# Antibody Fv substitutions against an HTH family transcriptional regulator

A tyrosine near the C terminus is the landmark of this site on the target, an HTH family transcriptional regulator. It sits in a loop, where the starting antibody surrounds it with phenylalanines and lysines from the heavy chain. Structures and binding effects here all come from a prediction model's assessment of the interface, not from measurement.

Target: MSKKQKTPAELFYENRSKWIEEMFDHPEITHADFRVLYFIGRRSGFENRGMYWTVPLIARRCQCSTHTVSAATAKAAKLGYLKVMQSPGKENFYSPVFYWL

Starting Fv: VH: EVQLVESGGGLVQPGGSLRLSCAASGFTSSNPFVHWVRQAPGKGLEWVASIFIYKQKASYADSVKGRFTISADTSKNTAYLQMNSLRAEDTAVYYCARNPPYTPSSPSQSPYLFAYWGQGTLVTVSS VL: DIQMTQSPSSLSASVGDRVTITCRASQSINSFLAWYQQKPGKAPKLLIYSASYLQSGVPSRFSGSRSGTDFTLTISSLQPEDFATYYCQQDSFPPFTFGQGTKVEIK

Modelled complex:
Amino acid sequence: MSKKQKTPAELFYENRSKWIEEMFDHPEITHADFRVLYFIGRRSGFENRGMYWTVPLIARRCQCSTHTVSAATAKAAKLGYLKVMQSPGKENFYSPVFYWL
Amino acid sequence: EVQLVESGGGLVQPGGSLRLSCAASGFTSSNPFVHWVRQAPGKGLEWVASIFIYKQKASYADSVKGRFTISADTSKNTAYLQMNSLRAEDTAVYYCARNPPYTPSSPSQSPYLFAYWGQGTLVTVSS
Amino acid sequence: DIQMTQSPSSLSASVGDRVTITCRASQSINSFLAWYQQKPGKAPKLLIYSASYLQSGVPSRFSGSRSGTDFTLTISSLQPEDFATYYCQQDSFPPFTFGQGTKVEIK
């Protein structure tokens, strides 16, 4: 009766969890970076394979400065862990990179 | 000046093996991915494999999984594609490609954007 | 897998014409779409990334746009050096599929 094939959504959320663990364990990711990257990872959904948020709103939710948000996302993008699409005057798009796939 | 040079292509029989090389120069730690993309004669482009250099973690198209192995030697600034159990449908020009460096002014960053390409090396699989 | 359906497969146009090539993704890829130009015997060259951003050194007559999962490459005034095959590619998540290509021939 049981057929163990995971849906695309189930695979996405499993990979999202693995990505969050990668950020937690990464030696260059500081405590402040991780609070931002955790929020981004946790808010990333299967529908968009990521999340849409403005930098000020992320900063408010993470209780940090907009500089801290921008520095964290820039570091993760430089290291190859995050896709970022900037949209002036609109929400940015953030998407975890599942490099193991 | 950024440069990618492929080598190692040639004629091989079905079931045979070849190892391709991609020598890189002018790249920095901001280009953490290497890719292989192929093009069969008269056909379109097909992604083959990628490696995330810092983790030495590879990914593959289904058509080559289990037969091809991508690797990278950072001390030589060179990536490799070991191709085993070659088939006629593997006949193609093989390109290596690299992601663009991160820059703060870039409106987007994607590790799977092929900003730099080598000249290609031809692999022919024929009896 | 995400299929990229590119049209037309070929076209002929005169110097100075406005040329439009379209690409449709089978599912959402946001704006993670690139356009490449390839001339015979040469490697592809990146033209447009993230659907609409012009790569450095690419002439301003090239532009890209997105409407949902439909993407367009436009050449505003075709030049003789634009004779080539054009490919779209999604760079959202693997496998990183290409459209089948559009061959542009100059009359």
């Amino acid at each position: 009766m049981s057929k163990k094939q995971k849906t695309p959504a189930e695979l996405f959320y499993e990979n999202r969890s693995k990505w969050i663990e990668e950020m937690f364990d990464h030696p260059e990711i500081t405590h402040a970076d991780f609070r931002v990257l955790y929020f981004i990872g946790r808010r990333s959904g299967f529908e968009n394979r990521g999340m849409y948020w403005t930098v000020p709103l992320i900063a408010r939710r993470c209780q940090c400065s907009t500089h801290t948000v921008s520095a964290a996302t820039a570091k993760a993008a430089k290291l190859g862990y995050l896709k970022v699409m900037q949209s002036p005057g609109k929400e940015n798009f953030y998407s975890p990179v599942f490099y193991w796939l | 000046e950024v440069q990618l040079v492929e080598s190692g292509g040639g004629l091989v029989q079905p079931g045979g093996s070849l190892r391709l090389s991609c020598a890189a120069s002018g790249f920095t730690s901001s280009n953490p991915f290497v890719h292989w993309v192929r093009q069969a004669p008269g056909k379109g482009l097909e992604w083959v494999a990628s490696i995330f250099i810092y983790k030495q973690k590879a990914s593959y198209a289904d058509s080559v999984k289990g037969r091809f192995t991508i690797s990278a030697d950072t001390s030589k600034n060179t990536a490799y594609l070991q191709m085993n159990s070659l088939r006629a449908e593997d006949t193609a020009v093989y390109y290596c490609a690299r992601n663009p460096p991160y820059t703060p002014s870039s409106p987007s960053q994607s590790p799977y954007l092929f900003a730099y390409w080598g000249q290609g090396t031809l692999v022919t699989v024929s009896s | 897998d995400i299929q990229m359906t590119q049209s037309p497969s070929s076209l002929s146009a005169s110097v100075g014409d406005r040329v439009t090539i379209t690409c449709r993704a089978s599912q959402s890829i946001n704006s993670f779409l690139a356009w490449y130009q390839q001339k015979p015997g040469k490697a592809p060259k990146l033209l447009i990334y993230s659907a609409s951003y012009l790569q450095s050194g690419v002439p301003s007559r090239f532009s890209g746009s997105r409407s949902g999962t439909d993407f367009t490459l436009t050449i505003s005034s075709l030049q003789p050096e634009d004779f080539a095959t054009y490919y779209c590619q999604q760079d959202s998540f693997p496998p990183f599929t290409f459209g089948q290509g559009t061959k542009v021939e100059i009359k």

Numbering runs sequentially along each chain rather than following an antibody scheme. Antibody residues are marked heavy or light, and unmarked residues belong to the target. Each variant is built on the current lead and compared with it.

## Heavy S30G and Q109Y

Heavy Ser30 in CDR-H1 grazes Lys78. Heavy Gln109 in CDR-H3 rests against helical Ala77 and forms a main-chain hydrogen bond with Val84.

In this model, the pair appears to improve binding, and both substitutions enter the current lead. Heavy Gly30 still grazes Lys78, heavy Tyr109 keeps the glutamine's contacts, and heavy Ser110 now meets Lys83. A ring may cover the small alanine better, but neither substitution is tested alone.

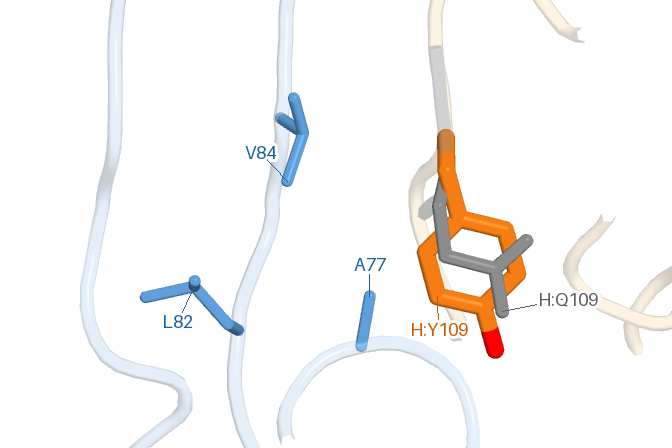
Heavy Q109Y beside Ala77, Leu82 and Val84, with the old side chain gray, the new one orange and target residues blue. The close-ups each come from a single predicted structure, whose polar contacts are dashed; the description keeps to bonds found in a majority of the models.

## Light F93W

Light Phe93 in CDR-L3 lies against loop residue Arg49.

The predicted outcome is a complex of similar stability, so the phenylalanine stays. The larger ring adds Phe12, Phe98 and Leu101 as partners, while heavy Ser59 loses its hydrogen bond to the Leu101 backbone. The changes may offset each other.

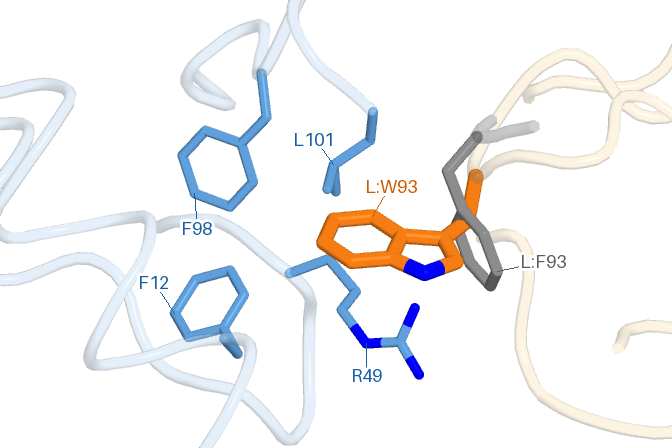
Light F93W with Phe12, Arg49, Phe98 and Leu101.

## Heavy K55M and S108K

Heavy Lys55 in CDR-H2 leans on Tyr99. Heavy Ser108 in CDR-H3 touches Met85 and hydrogen-bonds to the Val84 backbone.

The computed verdict is a large loss, and both are dropped. Heavy Met55 still reaches Tyr99, while heavy Lys108 keeps Met85 but bonds to the Gln86 backbone instead. Removing a charge near Glu22, the salt-bridge partner of heavy Lys55 in the starting design, could hurt. So could adding one near Lys83.

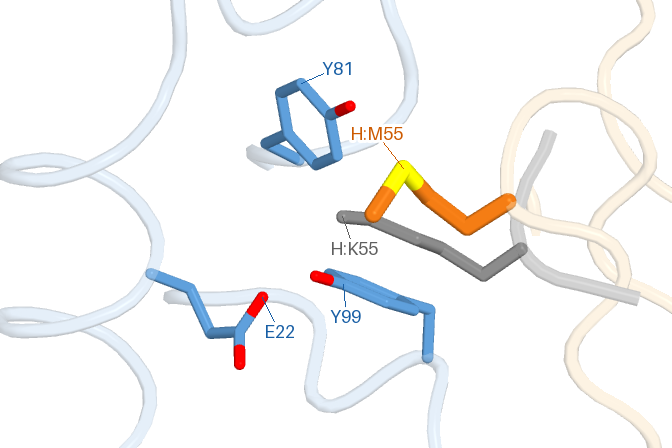
Heavy K55M with Glu22, Tyr81 and Tyr99.

## Heavy S108Y

Here heavy Ser108, with its Met85 contact and bond to Val84, changes alone.

Modelled binding is no better or worse, and the serine stays. The tyrosine lies against Lys83 and Met85 but gives up the hydrogen bond, so neither that bond nor a small side chain seems essential.

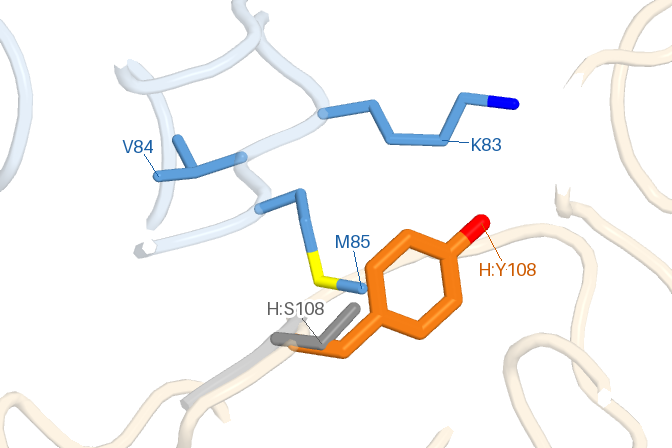
Heavy S108Y with Lys83, Val84 and Met85.

## Heavy S59D and light F32P

Heavy Ser59 in CDR-H2 hydrogen-bonds to the Leu101 backbone. Light Phe32 in CDR-L1 covers Lys83, Met85 and the target's Phe93, all strand residues.

Together they are predicted to destabilize the complex severely, and neither is kept. The aspartate touches Leu101 without the bond, and the proline loses steady contact altogether. Uncovering that largely greasy patch is a plausible cause, though a carboxylate near the target's C terminus may also cost something.

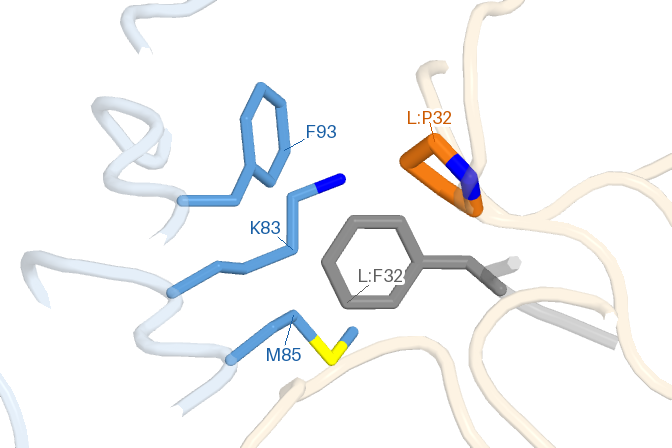
Light F32P with the target's Lys83, Met85 and Phe93.

## Light S92L

Light Ser92 in CDR-L3 hydrogen-bonds to Lys83 through its backbone.

The prediction is neutral, leaving the lead as it is. Leucine keeps the bond and adds contact with Arg49. A bond made by the main chain probably leaves some freedom in side-chain choice.

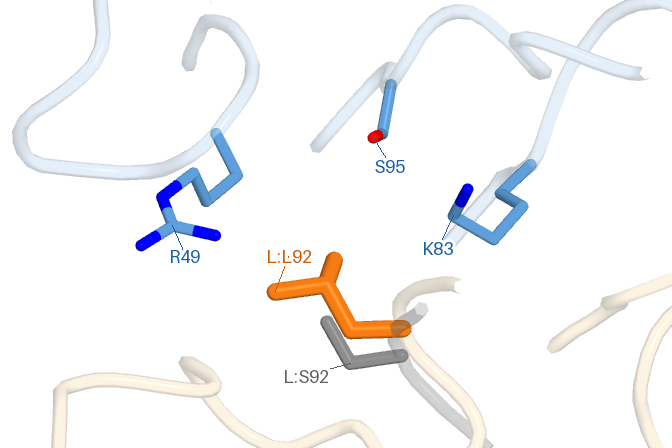
Light S92L with Arg49, Lys83 and Ser95.

## Heavy F52Y and K57R

In CDR-H2, heavy Phe52 sits against Tyr81 and Tyr99, and heavy Lys57 against Tyr99 and Trp100.

In the model, the pair binds about as well as the lead and is not adopted. Those aromatic contacts all survive. The new hydroxyl bonds to the Leu79 backbone, while the arginine comes close to the like-charged Lys18, possibly cancelling a benefit.

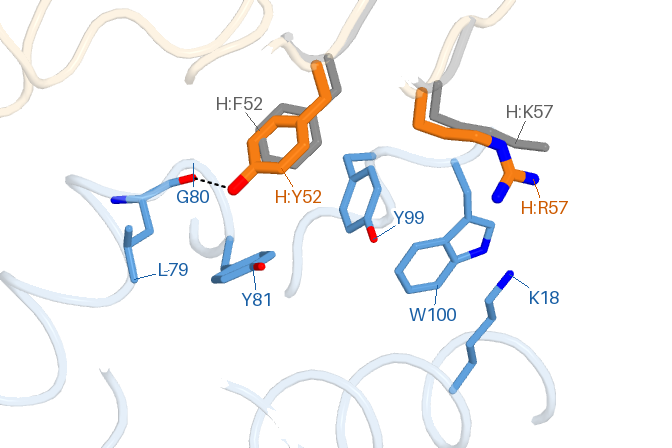
Heavy F52Y and K57R with Lys18, Leu79, Gly80, Tyr81, Tyr99 and Trp100.

## Heavy S110R and Y112F

In CDR-H3, heavy Ser110 contacts Lys83 and heavy Tyr112 contacts Val97.

The modelled complex is far less stable, so both are discarded. The arginine only brushes Met85, the phenylalanine has no consistent partner, and light Ser31 and light Phe32 both lose Met85. A bulky cation near Lys83 may disturb the patch, or the missing hydroxyl may matter.

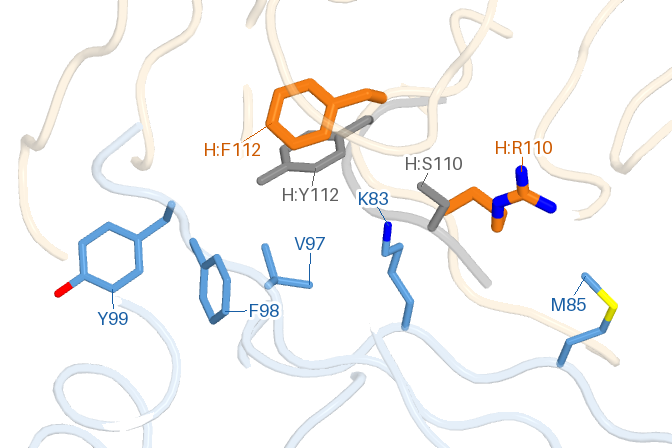
Heavy S110R and Y112F with Lys83, Met85, Val97, Phe98 and Tyr99.

## Heavy F33S

Heavy Phe33 in CDR-H1 lies against Tyr99.

The predicted verdict is a loss, and the phenylalanine remains. Serine makes no lasting contact with the target. It is presumably too small and polar to replace a ring against the tyrosine.

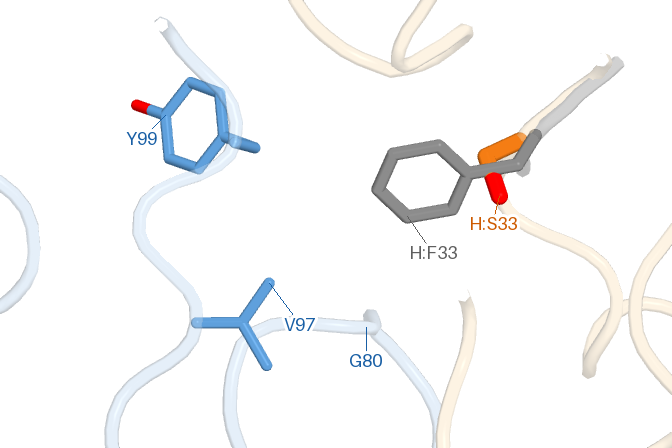
Heavy F33S with Gly80, Val97 and Tyr99.

## Heavy S110N

Heavy Ser110, which touches Lys83, now changes by itself.

This substitution appears to improve modelled binding and joins the current lead. Asparagine keeps the Lys83 contact, heavy Pro111 gains Gly80 and Leu82, and heavy Tyr112 gains Lys83. A compact, neutral amide may help this stretch of CDR-H3 settle against the strand.

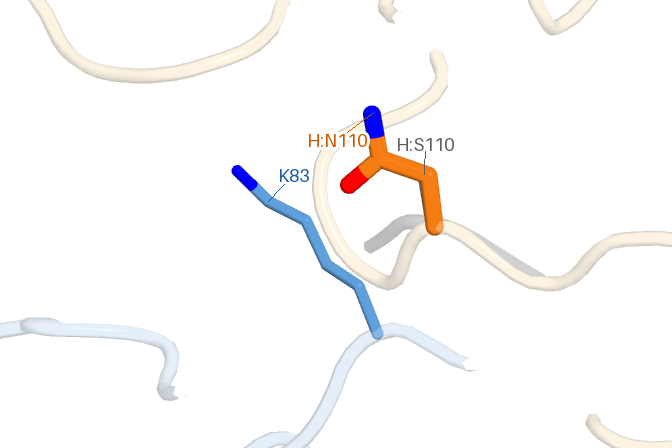
Heavy S110N beside Lys83.

## Heavy Y54W

Heavy Tyr54 in CDR-H2 rests on helical Leu79.

Predicted stability is essentially unchanged, and the tyrosine stays. Tryptophan only skims Leu79, and the backbone bonds from heavy Pro104 and heavy Ser106 to Gln86 disappear. The extra ring area seems to find no use.

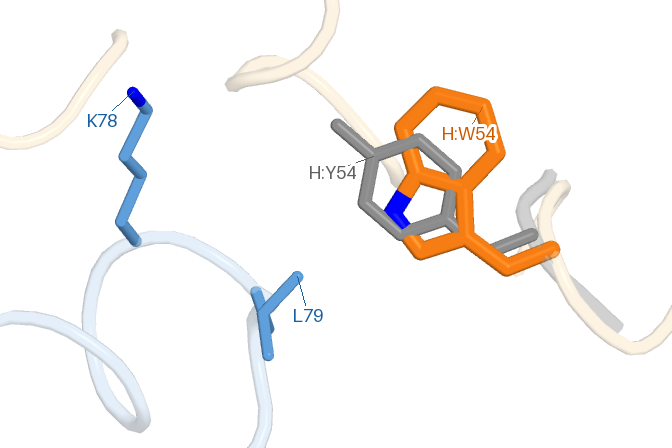
Heavy Y54W with Lys78 and Leu79.

## Heavy K57E and P107R

Heavy Lys57 touches Tyr99 and Trp100, while heavy Pro107 in CDR-H3 makes a main-chain hydrogen bond with Gln86.

The computed result is neutral, and neither is carried forward. The glutamate keeps only Tyr99. The arginine preserves the main-chain bond and reaches Pro88, though two neighbouring bonds to Gln86 are lost. Both positions look tolerant, unless opposing effects are cancelling.

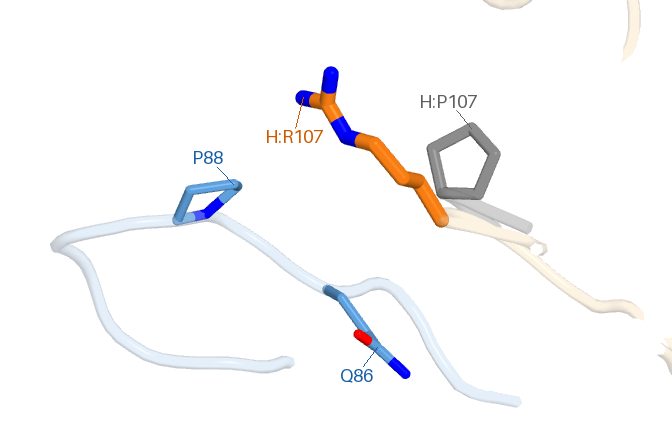
Heavy P107R with Gln86 and Pro88.

## Light S28T and Y53H

Light Ser28 in CDR-L1 has no regular partner on the target, and light Tyr53 in CDR-L2 just brushes Gln86.

The model puts this variant level with the lead, which stands. The threonine touches Arg49 and bonds to it through the backbone, while the histidine makes no steady contact. These peripheral positions probably contribute little.

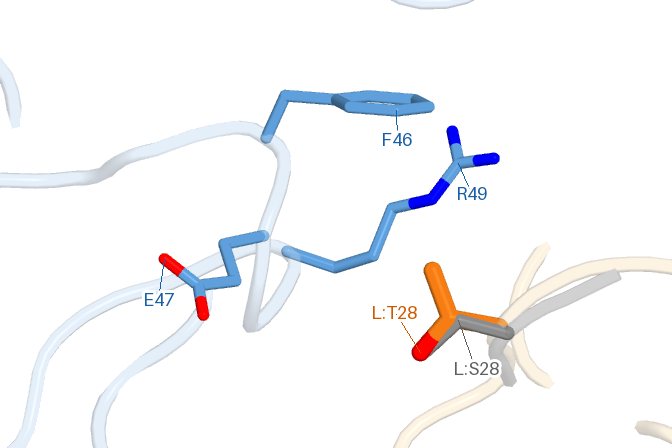
Light S28T with Phe46, Glu47 and Arg49.

## Light D91K

Light Asp91 in CDR-L3 has only marginal contact with Lys83.

The substitution is predicted to destabilize the complex sharply and is rejected. The lysine's contact is just as marginal, and heavy Pro111 loses Leu82. Contacts explain little here. Charge reversal near Lys83 is a likely cause, although the aspartate may also support the antibody's own loops.

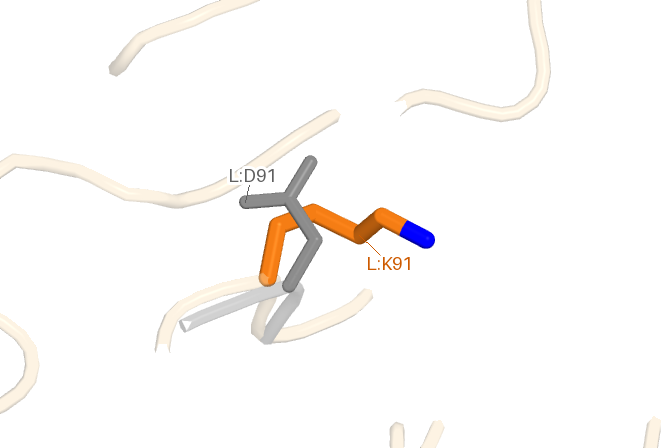
Light D91K, with no target residue close enough to be drawn.

## Heavy F52T and light N30I

Heavy Phe52 spans Tyr81 and Tyr99. Light Asn30 in CDR-L1 hydrogen-bonds to the target's Tyr52 and touches the target's Phe93.

The modelled verdict is a loss, so both are dropped. The threonine retains only Tyr99, and the isoleucine trades both of the asparagine's partners for Asn48. Either the lost ring or the lost CDR-L1 contacts could be responsible.

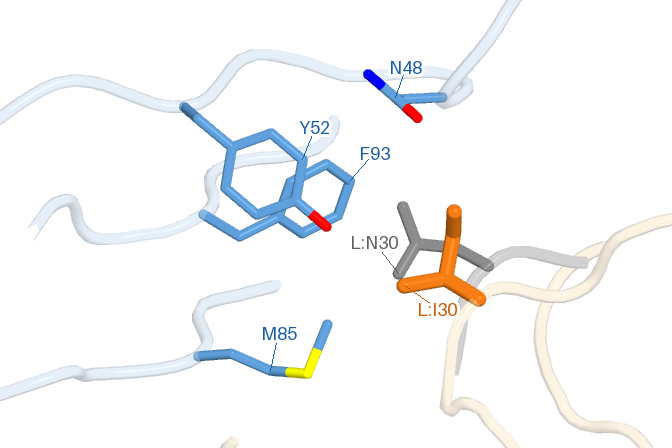
Light N30I with the target's Asn48, Tyr52, Met85 and Phe93.

## Light N30L

Light Asn30, which engages the target's Tyr52 and Phe93, changes alone this time.

Predicted binding is about the same, and the asparagine stays. Leucine keeps the target's Phe93 but loses the hydrogen bond, which therefore seems dispensable. That casts suspicion on heavy F52T in the previous variant, although β-branched isoleucine may behave differently from leucine.

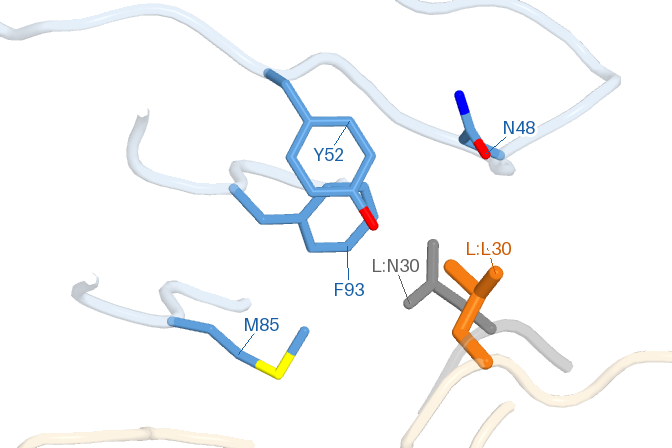
Light N30L with the target's Asn48, Tyr52, Met85 and Phe93.

## Heavy S29Q

Heavy Ser29 in CDR-H1 grazes Lys78.

The computed complex is about as stable as before, so the lead is unchanged. Glutamine also only grazes the lysine, as might be expected at the rim of the site.

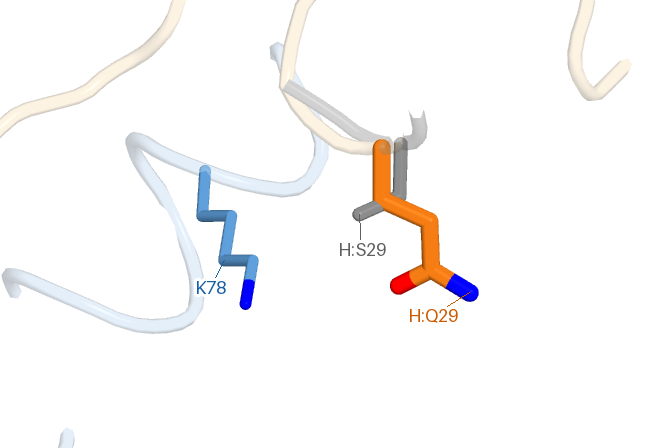
Heavy S29Q beside Lys78.

## Heavy Y54L

Heavy Tyr54, resting on Leu79, is replaced by an aliphatic residue.

The prediction is neutral, and the tyrosine is retained. Leucine contacts Tyr81 instead, while heavy Pro32 picks up Leu79 and Gly80. Together with the tryptophan result, this suggests that several hydrophobic shapes fit here.

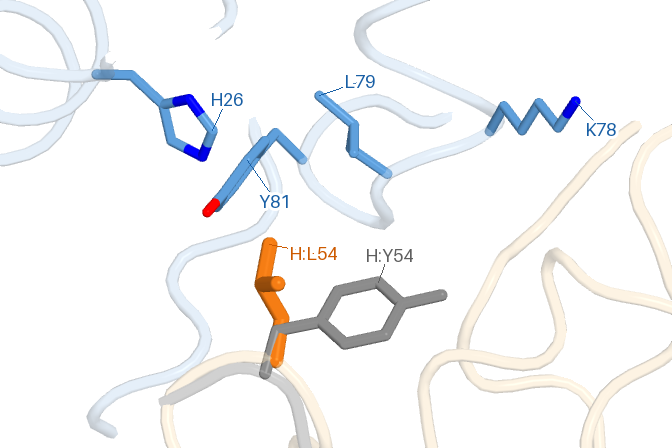
Heavy Y54L with His26, Lys78, Leu79 and Tyr81.

## What this target wants from a binder

The best design carries heavy S30G, Q109Y and S110N. It is predicted to bind far better than the starting Fv, and the model is confident in its interface.

Final Fv: VH: EVQLVESGGGLVQPGGSLRLSCAASGFTSGNPFVHWVRQAPGKGLEWVASIFIYKQKASYADSVKGRFTISADTSKNTAYLQMNSLRAEDTAVYYCARNPPYTPSSPSYNPYLFAYWGQGTLVTVSS VL: DIQMTQSPSSLSASVGDRVTITCRASQSINSFLAWYQQKPGKAPKLLIYSASYLQSGVPSRFSGSRSGTDFTLTISSLQPEDFATYYCQQDSFPPFTFGQGTKVEIK

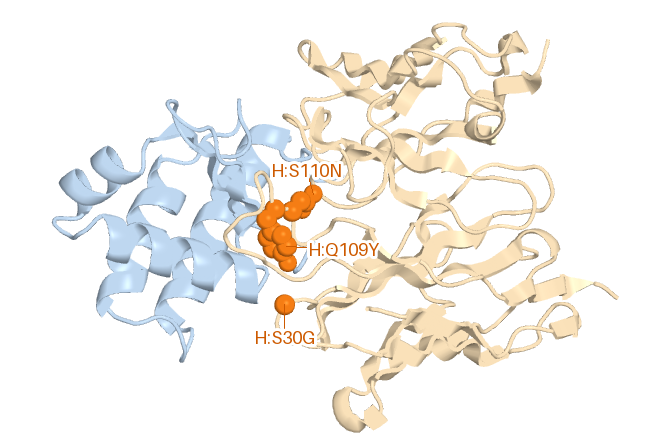
The final complex, with the target pale blue, the antibody pale orange and the side chains that differ from the start as orange spheres.

The predictions favor aromatic cover on two patches. Heavy Phe33 and heavy Phe52 meet Tyr99, with heavy Lys55 alongside, and light Phe32 covers the target's Lys83, Met85 and Phe93. Only heavy Phe33 is tested alone, so the case for the others is weaker.

Between the patches, CDR-H3 makes main-chain bonds to Val84 and Gln86, and heavy Tyr102 lies along the helix at Ala74, Ala77 and Lys78. The favored loop has heavy Tyr109 against Ala77, a gain seen only together with heavy Gly30, and a neutral asparagine at heavy 110 beside Lys83. Heavy Pro111 and heavy Tyr112 close over Lys83 and Val97, with the tyrosine also bonding to the Phe98 backbone.

The predictions argue for keeping light Asp91 and against shrinking the central aromatics or adding positive charge around Lys83. Every variant with a new cation at light 91, heavy 108 or heavy 110 fares much worse, though only light D91K is isolated. Heavy 29 and 54 and light 92 and 93 tolerate the substitutions tried, but extra bulk or contacts there bring no predicted gain.